# Minibinder design against a Sphingomonadaceae response regulatory domain

A helical methionine, flanked by an isoleucine and a leucine and ringed by charged residues, marks this site on the target, a response regulatory domain-containing protein from Sphingomonadaceae.

Target sequence: MEHILVVEDEMIVALDLEHILASAGHEVVGIAPDTETALELAPACSLALVDINLRDGATGPAIGTEIARRYGARVVFVTANPEQIGDAARFSLGHVRKPFDQASILRAIAEARDADSPGSFPDHPMSSAAPGASA

Starting binder sequence: SSAERELDRTVREAFAALYDYFKAKGAPRRQILDELAPIVEEMLPELYRRFPRISETAIFNVVNRHARQLLQDLARAAQ

Computed backbone of the complex, before any changes:
């Protein structure tokens, strides 16, 4: 059982994710549509499903990085545009492309649990790569 | 506060009407979600405007709580 934070500003997508997760025996600790809410809830989670584009802009990569680095939680991105993850991919355990199904979400969570983050990302030095340059 | 109670009443009444509508249709969960999406997309900005002293995150959470309850209640009624 994971304590999962859903970072998503489309409520219906968030409700769909919550249903999938609850049906698999996980607890959803909350739904966060923006950075402020996500970081308020992050201490309570063991895993976060993070969309790239949120109510406050394309802030998902930064949110995912902060959750992984500061709170040691596992991060999986759920996005239509995985190329926009950029350098934040170094702090994630995978991604799921939208549109998703139940199997892809649950597989990504299982793989993230099995990967166990050996450093919890606080010891990884950040390179100065240009995250918005991919195309 | 009285604004927070009015928000909850407003959202509760809207979702009560949605419950009756969706129960009468007997639609599966996927169809309910598809029809709810535009309703919630229109509802949230209206609530943000009507309740400017309540944070948009708090309003989002109230609507989310009622939407989750709606889906749970419809699932029980279908069994």
């Amino acid at each position: 059982m994971e304590h999962i934070l859903v970072v998503e500003d489309e409520m219906i997508v968030a409700l769909d994710l919550e249903h999938i997760l609850a049906s698999a025996g996980h607890e959803v600790v909350g739904i966060a549509p923006d950075t402020e809410t996500a970081l308020e809830l992050a201490p309570a989670c063991s895993l976060a499903l993070v969309d790239i584009n949120l109510r406050d802009g394309a802030t998902g990569p930064a949110i995912g990085t902060e959750i992984a680095r500061r709170y040691g939680a596992r991060v999986v991105f759920v996005t239509a545009n995985p190329e926009q993850i950029g350098d934040a991919a170094r702090f994630s355990l995978g991604h799921v492309r939208k549109p998703f199904d139940q199997a892809s979400i649950l597989r990504a969570i299982a793989e993230a649990r099995d990967a166990d983050s050996p450093g919890s990302f606080p010891d990884h030095p950040m390179s100065s790569a240009a995250p918005g340059a991919s195309a | 506060s009285s604004a927070e109670r009015e928000l909850d009443r407003t959202v509760r009444e809207a979702f009560a009407a949605l419950y009756d509508y969706f129960k009468a249709k007997g639609a599966p969960r996927r169809q309910i979600l598809d029809e709810l999406a535009p309703i919630v997309e229109e509802m949230l900005p209206e609530l943000y405007r009507r309740f400017p002293r309540i944070s948009e995150t708090a309003i989002f959470n109230v609507v989310n709580r009622h939407a989750r309850q709606l889906l749970q209640d419809l699932a029980r009624a279908a069994q």

The 79-residue binder lays its second and third helices against target Met11, Ile12 and Leu15. All structures are computed, and every outcome is a prediction drawn from a modeled interface score rather than a measurement. Each variant edits the best binder so far, called the reference, and is compared with it. An edit is carried forward only when its variant becomes the reference.

## The Arg55 edge and the nearby binder surface

The p.Glu56Met variant is inferior by the score. In the starting design, binder Glu56 on helix 3 lies against target Arg55 and forms a salt bridge with it. Methionine has no charge to pair with arginine, a possible cause, but this complex is modeled too uncertainly to read its contacts.

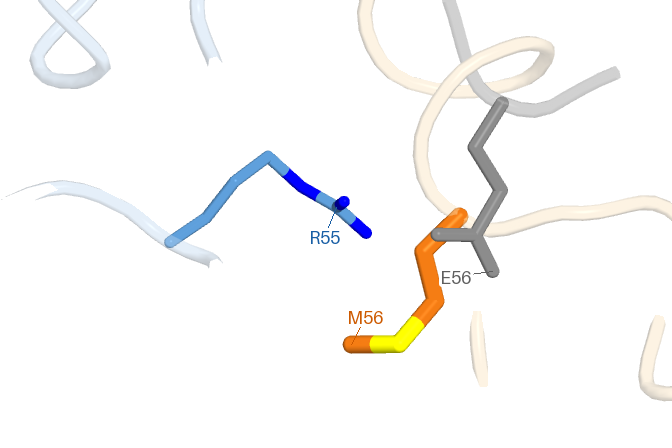
Close-up of p.Glu56Met with target Arg55, showing the old side chain in gray, the new one in orange and the target in blue. Throughout, dashed lines are the polar contacts of just the one model drawn; the description keeps to bonds found in a majority of the models.

At the same position, p.Glu56Lys is predicted to be deleterious. Lysine puts a positive charge near target Arg55 and makes no lasting contact with the target. Both replacements remove the acid, which suggests that the charge pair matters at this stage.

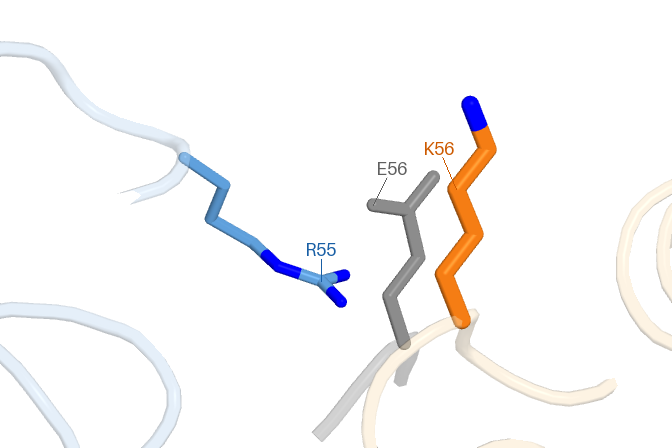
The p.Glu56Lys edit beside target Arg55.

On helix 2, p.Glu46Gly is predicted to be neutral. Neither glutamate nor glycine engages the target steadily from here. Binder Phe60 loses its contact with target Ile31 at no evident cost, and the starting design remains the reference.

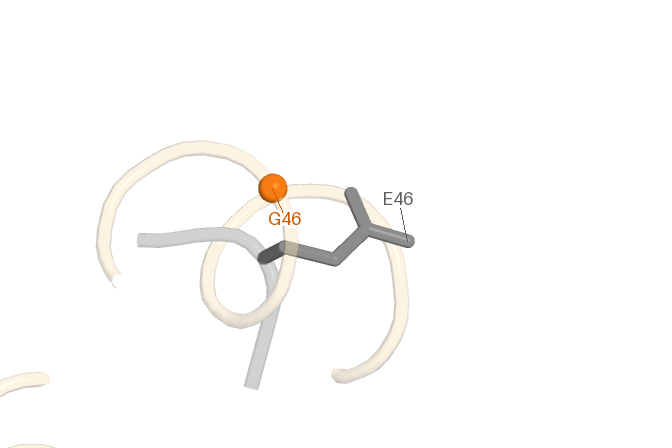
The p.Glu46Gly edit, with no target residue near enough to draw.

## Helix 2 along the target helix

The p.Arg29Tyr variant is strongly favored by the calculation and becomes the reference. Binder Arg29 rests against target His19; tyrosine keeps that contact and adds a hydrogen bond to the backbone of target Leu15. On helix 3, binder Asn64 and Arg68 reach target Ile31 as binder Phe60 leaves it, and Arg68 hydrogen-bonds to the backbone of target Val28. The gain may reflect both the hydroxyl-bearing ring and this wider adjustment.

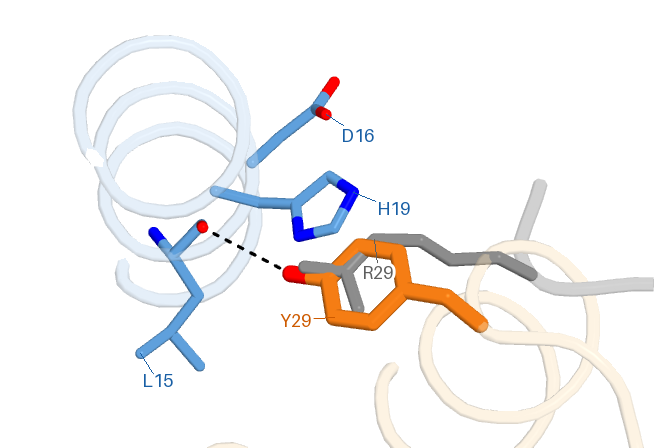
The p.Arg29Tyr edit with target Leu15, Asp16 and His19.

With p.Leu44Pro, the design is expected to be a much weaker binder. Binder Leu44 only grazes target Met11 in the reference, and the variant cannot be placed reliably on the target. Proline lacks the amide hydrogen that helices use, so damage to helix 2 is a likelier cause than the loss of so light a contact.

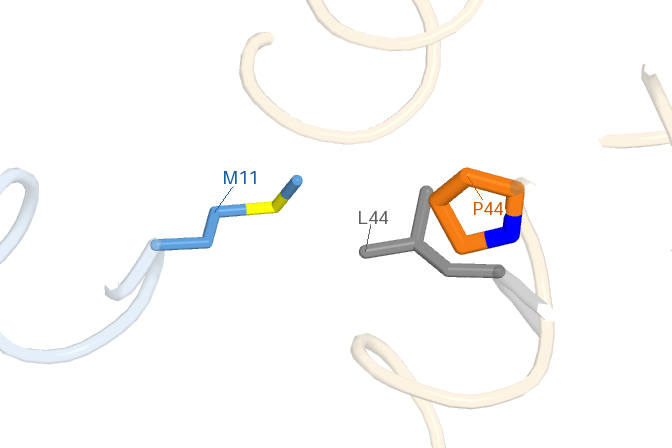
The p.Leu44Pro edit near target Met11.

The p.Val40Gly edit is predicted to be highly deleterious. Binder Val40 sits against target Met11, while the glycine variant yields no trustworthy arrangement of the complex. Glycine removes the nonpolar side chain and tends to loosen helices, and either effect could contribute.

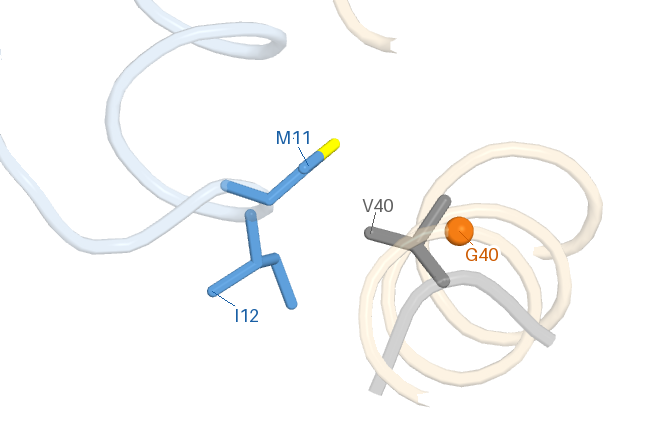
The p.Val40Gly edit with target Met11 and Ile12.

## Helix 3 across Glu18 and the Ile31 loop

The calculation disfavors p.Gln72Met. Binder Gln72 brushes target Glu18, whereas methionine finds no consistent partner. A polar amide may suit this charged edge better, though such a faint contact explains little.

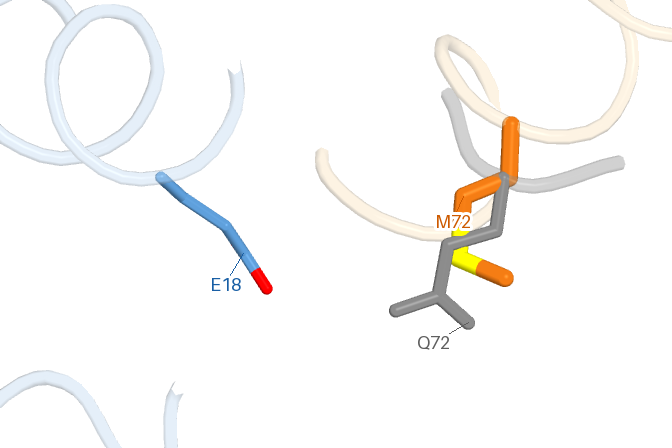
The p.Gln72Met edit beside target Glu18.

The p.Phe60Met variant is expected to be a weaker binder. The ring of binder Phe60 covers target Asp9, Met11 and Pro33, but methionine lies against target Arg55 instead. Binder Tyr29 and Thr57 lose hydrogen bonds, binder Asn64 parts from target Ile31, and binder Glu41 comes close to the like-charged target Glu10. A broad, rigid ring apparently seats this region better than a flexible chain.

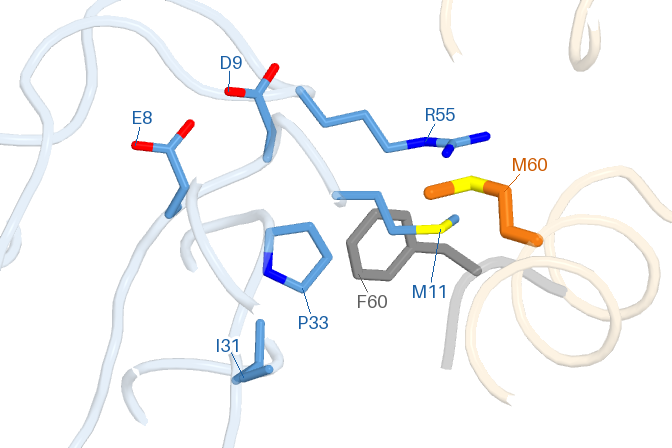
The p.Phe60Met edit among target Glu8, Asp9, Met11, Ile31, Pro33 and Arg55.

By the score, p.Arg68Leu is far inferior. Binder Arg68 runs along target Leu15, Glu18 and Ile31, forming a salt bridge with Glu18 and a hydrogen bond to the backbone of target Val28. Leucine retains only an uncharged contact with Glu18, and target Leu15 also loses its hydrogen bond from binder Tyr29 and its contact with binder Leu71. The position seems to use both arginine's long stem and its charged tip.

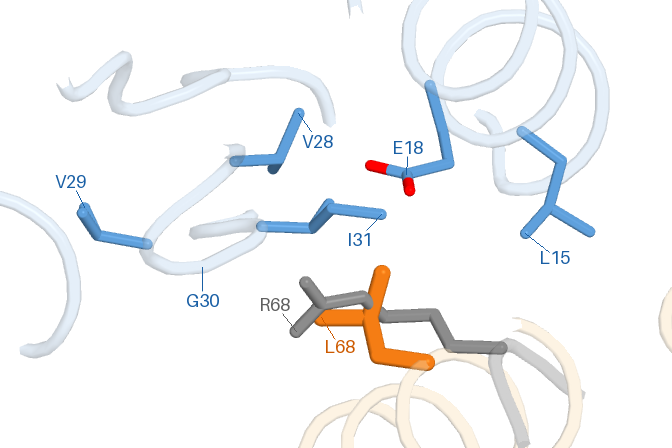
The p.Arg68Leu edit with target Leu15, Glu18 and the stretch from Val28 to Ile31.

The p.Asn64Leu variant is far superior by the score and becomes the reference, retaining Tyr29. Binder Asn64 holds a polar amide against target Met11 and Ile31. Leucine, similar in size but nonpolar, keeps both and also reaches target Leu15. The better hydrophobic match probably outweighs what disappears: the backbone hydrogen bonds made by binder Tyr29 and Arg68, and the contact of binder Phe60 with target Asp9.

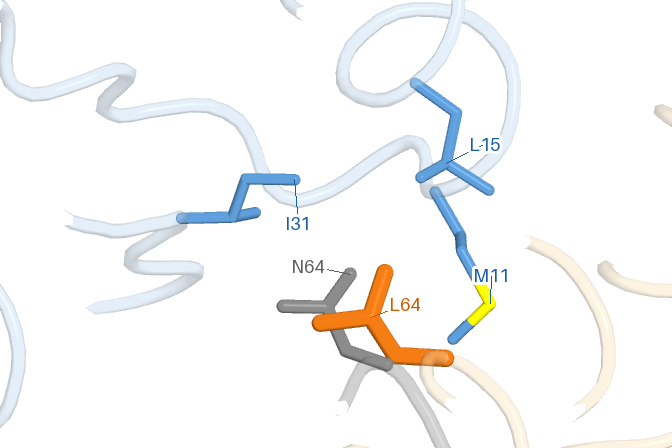
The p.Asn64Leu edit with target Met11, Leu15 and Ile31.

## The valines around Met11

The p.Val63Met edit leaves the score essentially unchanged. Valine and methionine both meet target Met11 from helix 3, and the longer chain finds no further partner. Either nonpolar residue appears adequate, and the binder keeps Val63.

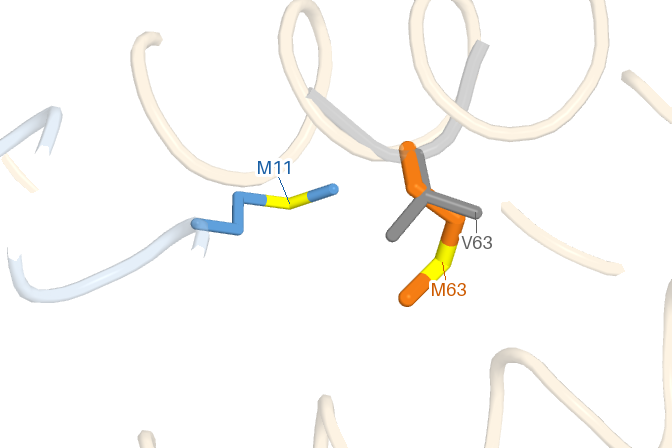
The p.Val63Met edit next to target Met11.

Back on helix 2, p.Val40Ala is disfavored by the calculation. Binder Val40 now touches target Met11 and Ile12, but alanine reaches only Met11. The helix resettles: binder Leu33 and Leu36 leave target Ile12, with Leu33 also trading target Asp16 for His19. Binder Pro38 meets target Ile12, and binder Glu41 hydrogen-bonds to the backbone of target Met11. Together with the glycine result, this suggests that valine's bulk holds helix 2 in position.

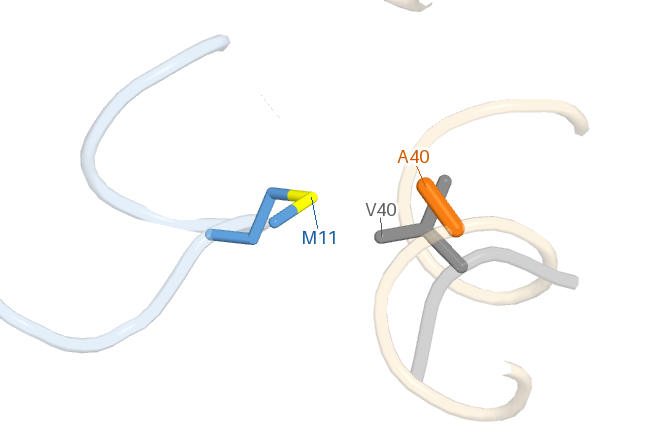
The p.Val40Ala edit with target Met11, the old binder superimposed on the new pose.

## The polar rim and the Ile12–Leu15 ridge

The p.Thr57Ser edit is predicted to be neutral. Binder Thr57 on helix 3 skims target Asp34, Thr37 and Arg55, while serine skims only Arg55. Threonine's extra methyl group seems to add little at this rim.

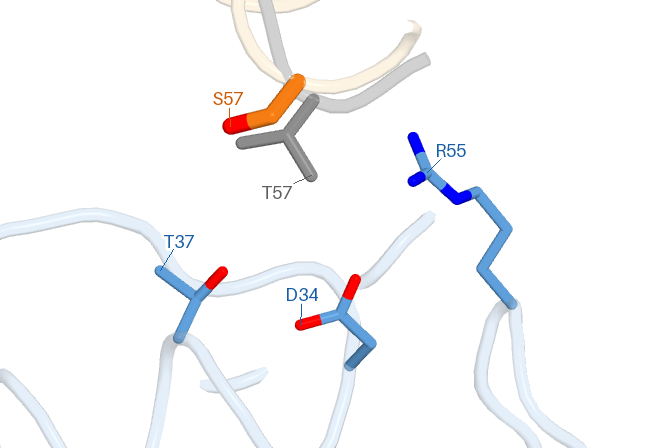
The p.Thr57Ser edit with target Asp34, Thr37 and Arg55.

A much weaker binder is expected from p.Arg68Asn. Asparagine still contacts target Leu15, but a neutral hydrogen bond replaces the salt bridge to target Glu18. Binder Val40 loses target Ile12, while binder Thr57 and Phe60 pick up target Pro33 and Asp9, respectively. Since neither leucine nor asparagine can stand in, arginine's charge and reach are the likely requirements.

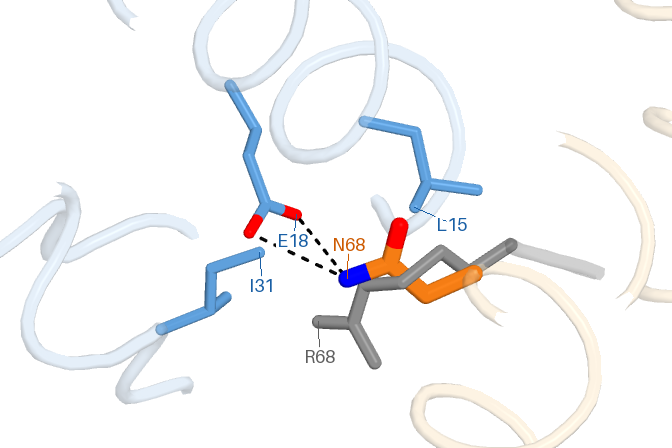
The p.Arg68Asn edit with target Leu15, Glu18 and Ile31.

Farther along helix 3, p.Leu71Ile is about level with the reference by the score. Both isomers lean on target Leu15, so their branching appears unimportant here. A new hydrogen bond from binder Tyr29 to target Asp16 brings no clear advantage.

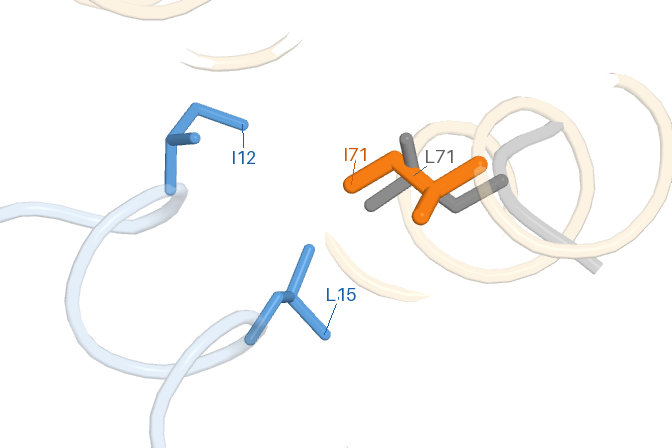
The p.Leu71Ile edit with target Ile12 and Leu15.

The same exchange on helix 2, p.Leu36Ile, is predicted to be deleterious. Binder Leu36 fits against target Ile12, which the new side chain hardly reaches. Target Leu15 loses binder Arg68 but gains binder Leu33 and a backbone hydrogen bond from binder Tyr29, and binder Phe60 regains target Asp9. Isoleucine branches nearer the backbone, which may give it a poorer shape for this spot.

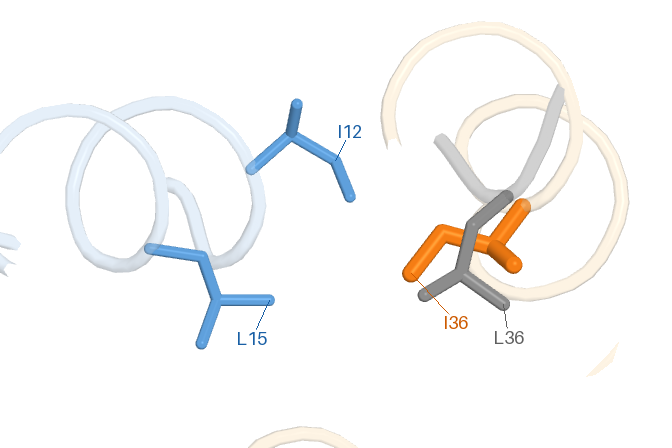
The p.Leu36Ile edit with target Ile12 and Leu15, the old binder overlaid on the new pose.

The calculation is indifferent to p.Arg30Leu. Binder Arg30 on helix 2 forms a salt bridge with target Asp16, and leucine holds no contact in its place. Unlike the pair at target Glu18, this one appears dispensable, although Arg30 stays in the reference.

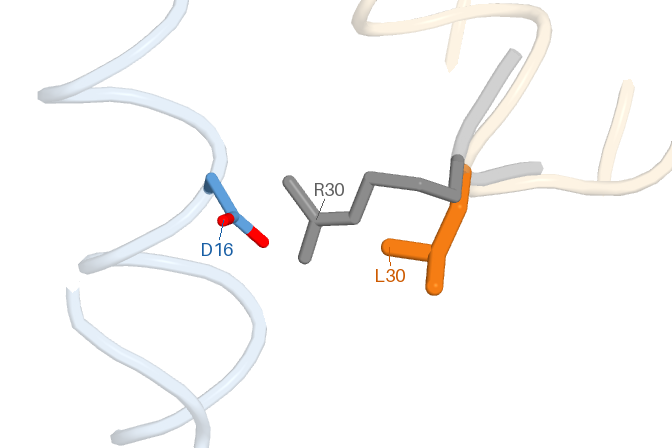
The p.Arg30Leu edit beside target Asp16.

## The middle of helix 3

The p.Ala67Phe variant is strongly disfavored by the calculation. Binder Ala67 lies just within reach of target Met11, Ile12 and Leu15. Phenylalanine presses against Met11 and Leu15, and binder Phe60 gains target Asp9, but binder Leu36 comes away from target Ile12. The ring may act as a wedge in a space suited to a small residue.

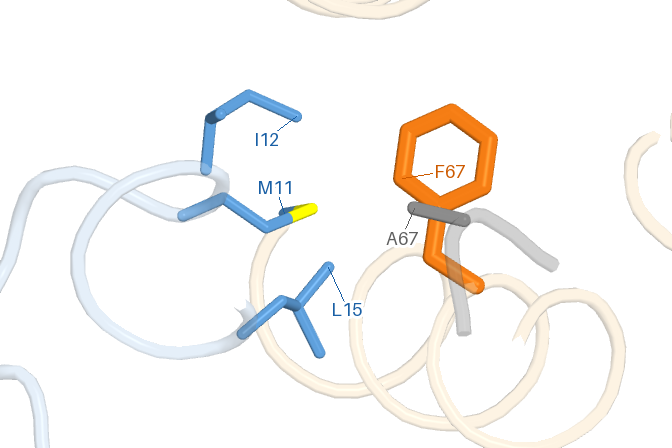
The p.Ala67Phe edit with target Met11, Ile12 and Leu15.

The p.Asn61Tyr edit is predicted to be beneficial, and its variant becomes the reference. Binder Asn61 has no stable partner on the target. Tyrosine extends to lie against target Thr37 and hydrogen-bonds to the backbone of target Ile31, plausibly helping by widening the interface.

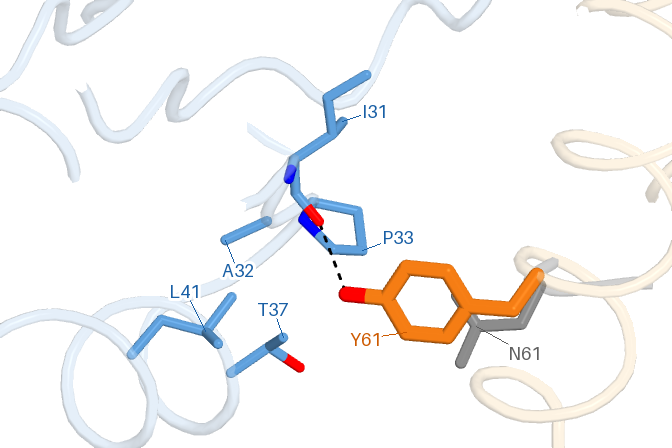
The p.Asn61Tyr edit with target Ile31, Ala32, Pro33, Thr37 and Leu41.

## The interface as a whole

The best design carries p.Arg29Tyr + p.Asn61Tyr + p.Asn64Leu. It is expected to be a much stronger binder than the starting design, and its interface is modeled with confidence.

Final binder sequence: SSAERELDRTVREAFAALYDYFKAKGAPYRQILDELAPIVEEMLPELYRRFPRISETAIFYVVLRHARQLLQDLARAAQ

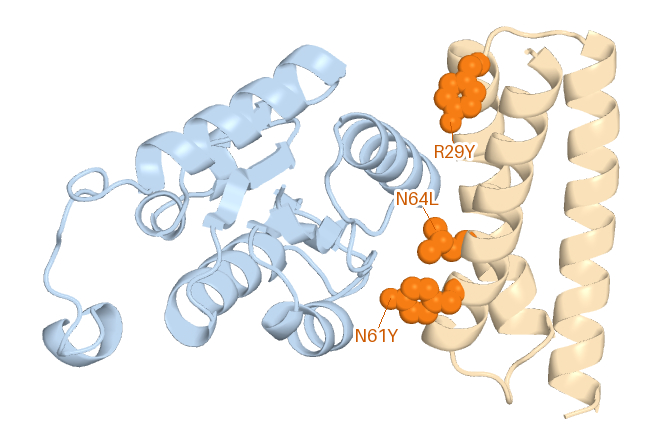
The final complex, with the target in pale blue, the binder in pale orange and side chains that differ from the start as orange spheres.

The predictions favor a closely fitted nonpolar cover over target Met11, Ile12, Leu15 and Ile31. On the binder, that means leucine at 36 and 64, valine at 40, phenylalanine at 60 and a small residue at 67, supported by Leu33, Ala37 and Leu44. Positions 63 and 71 each accept the nonpolar alternative tried.

Around this core, they favor binder Arg68 paired with target Glu18 and binder Tyr61 reaching the target's Ile31 loop. Tyrosine at binder position 29 and glutamate at 56 are also preferred where tested, although neither holds a steady contact in the final model. They argue against proline at 44, a smaller side chain at 40, isoleucine at 36, methionine at 60 or 72, a bulky ring at 67 and a shorter, uncharged residue at 68.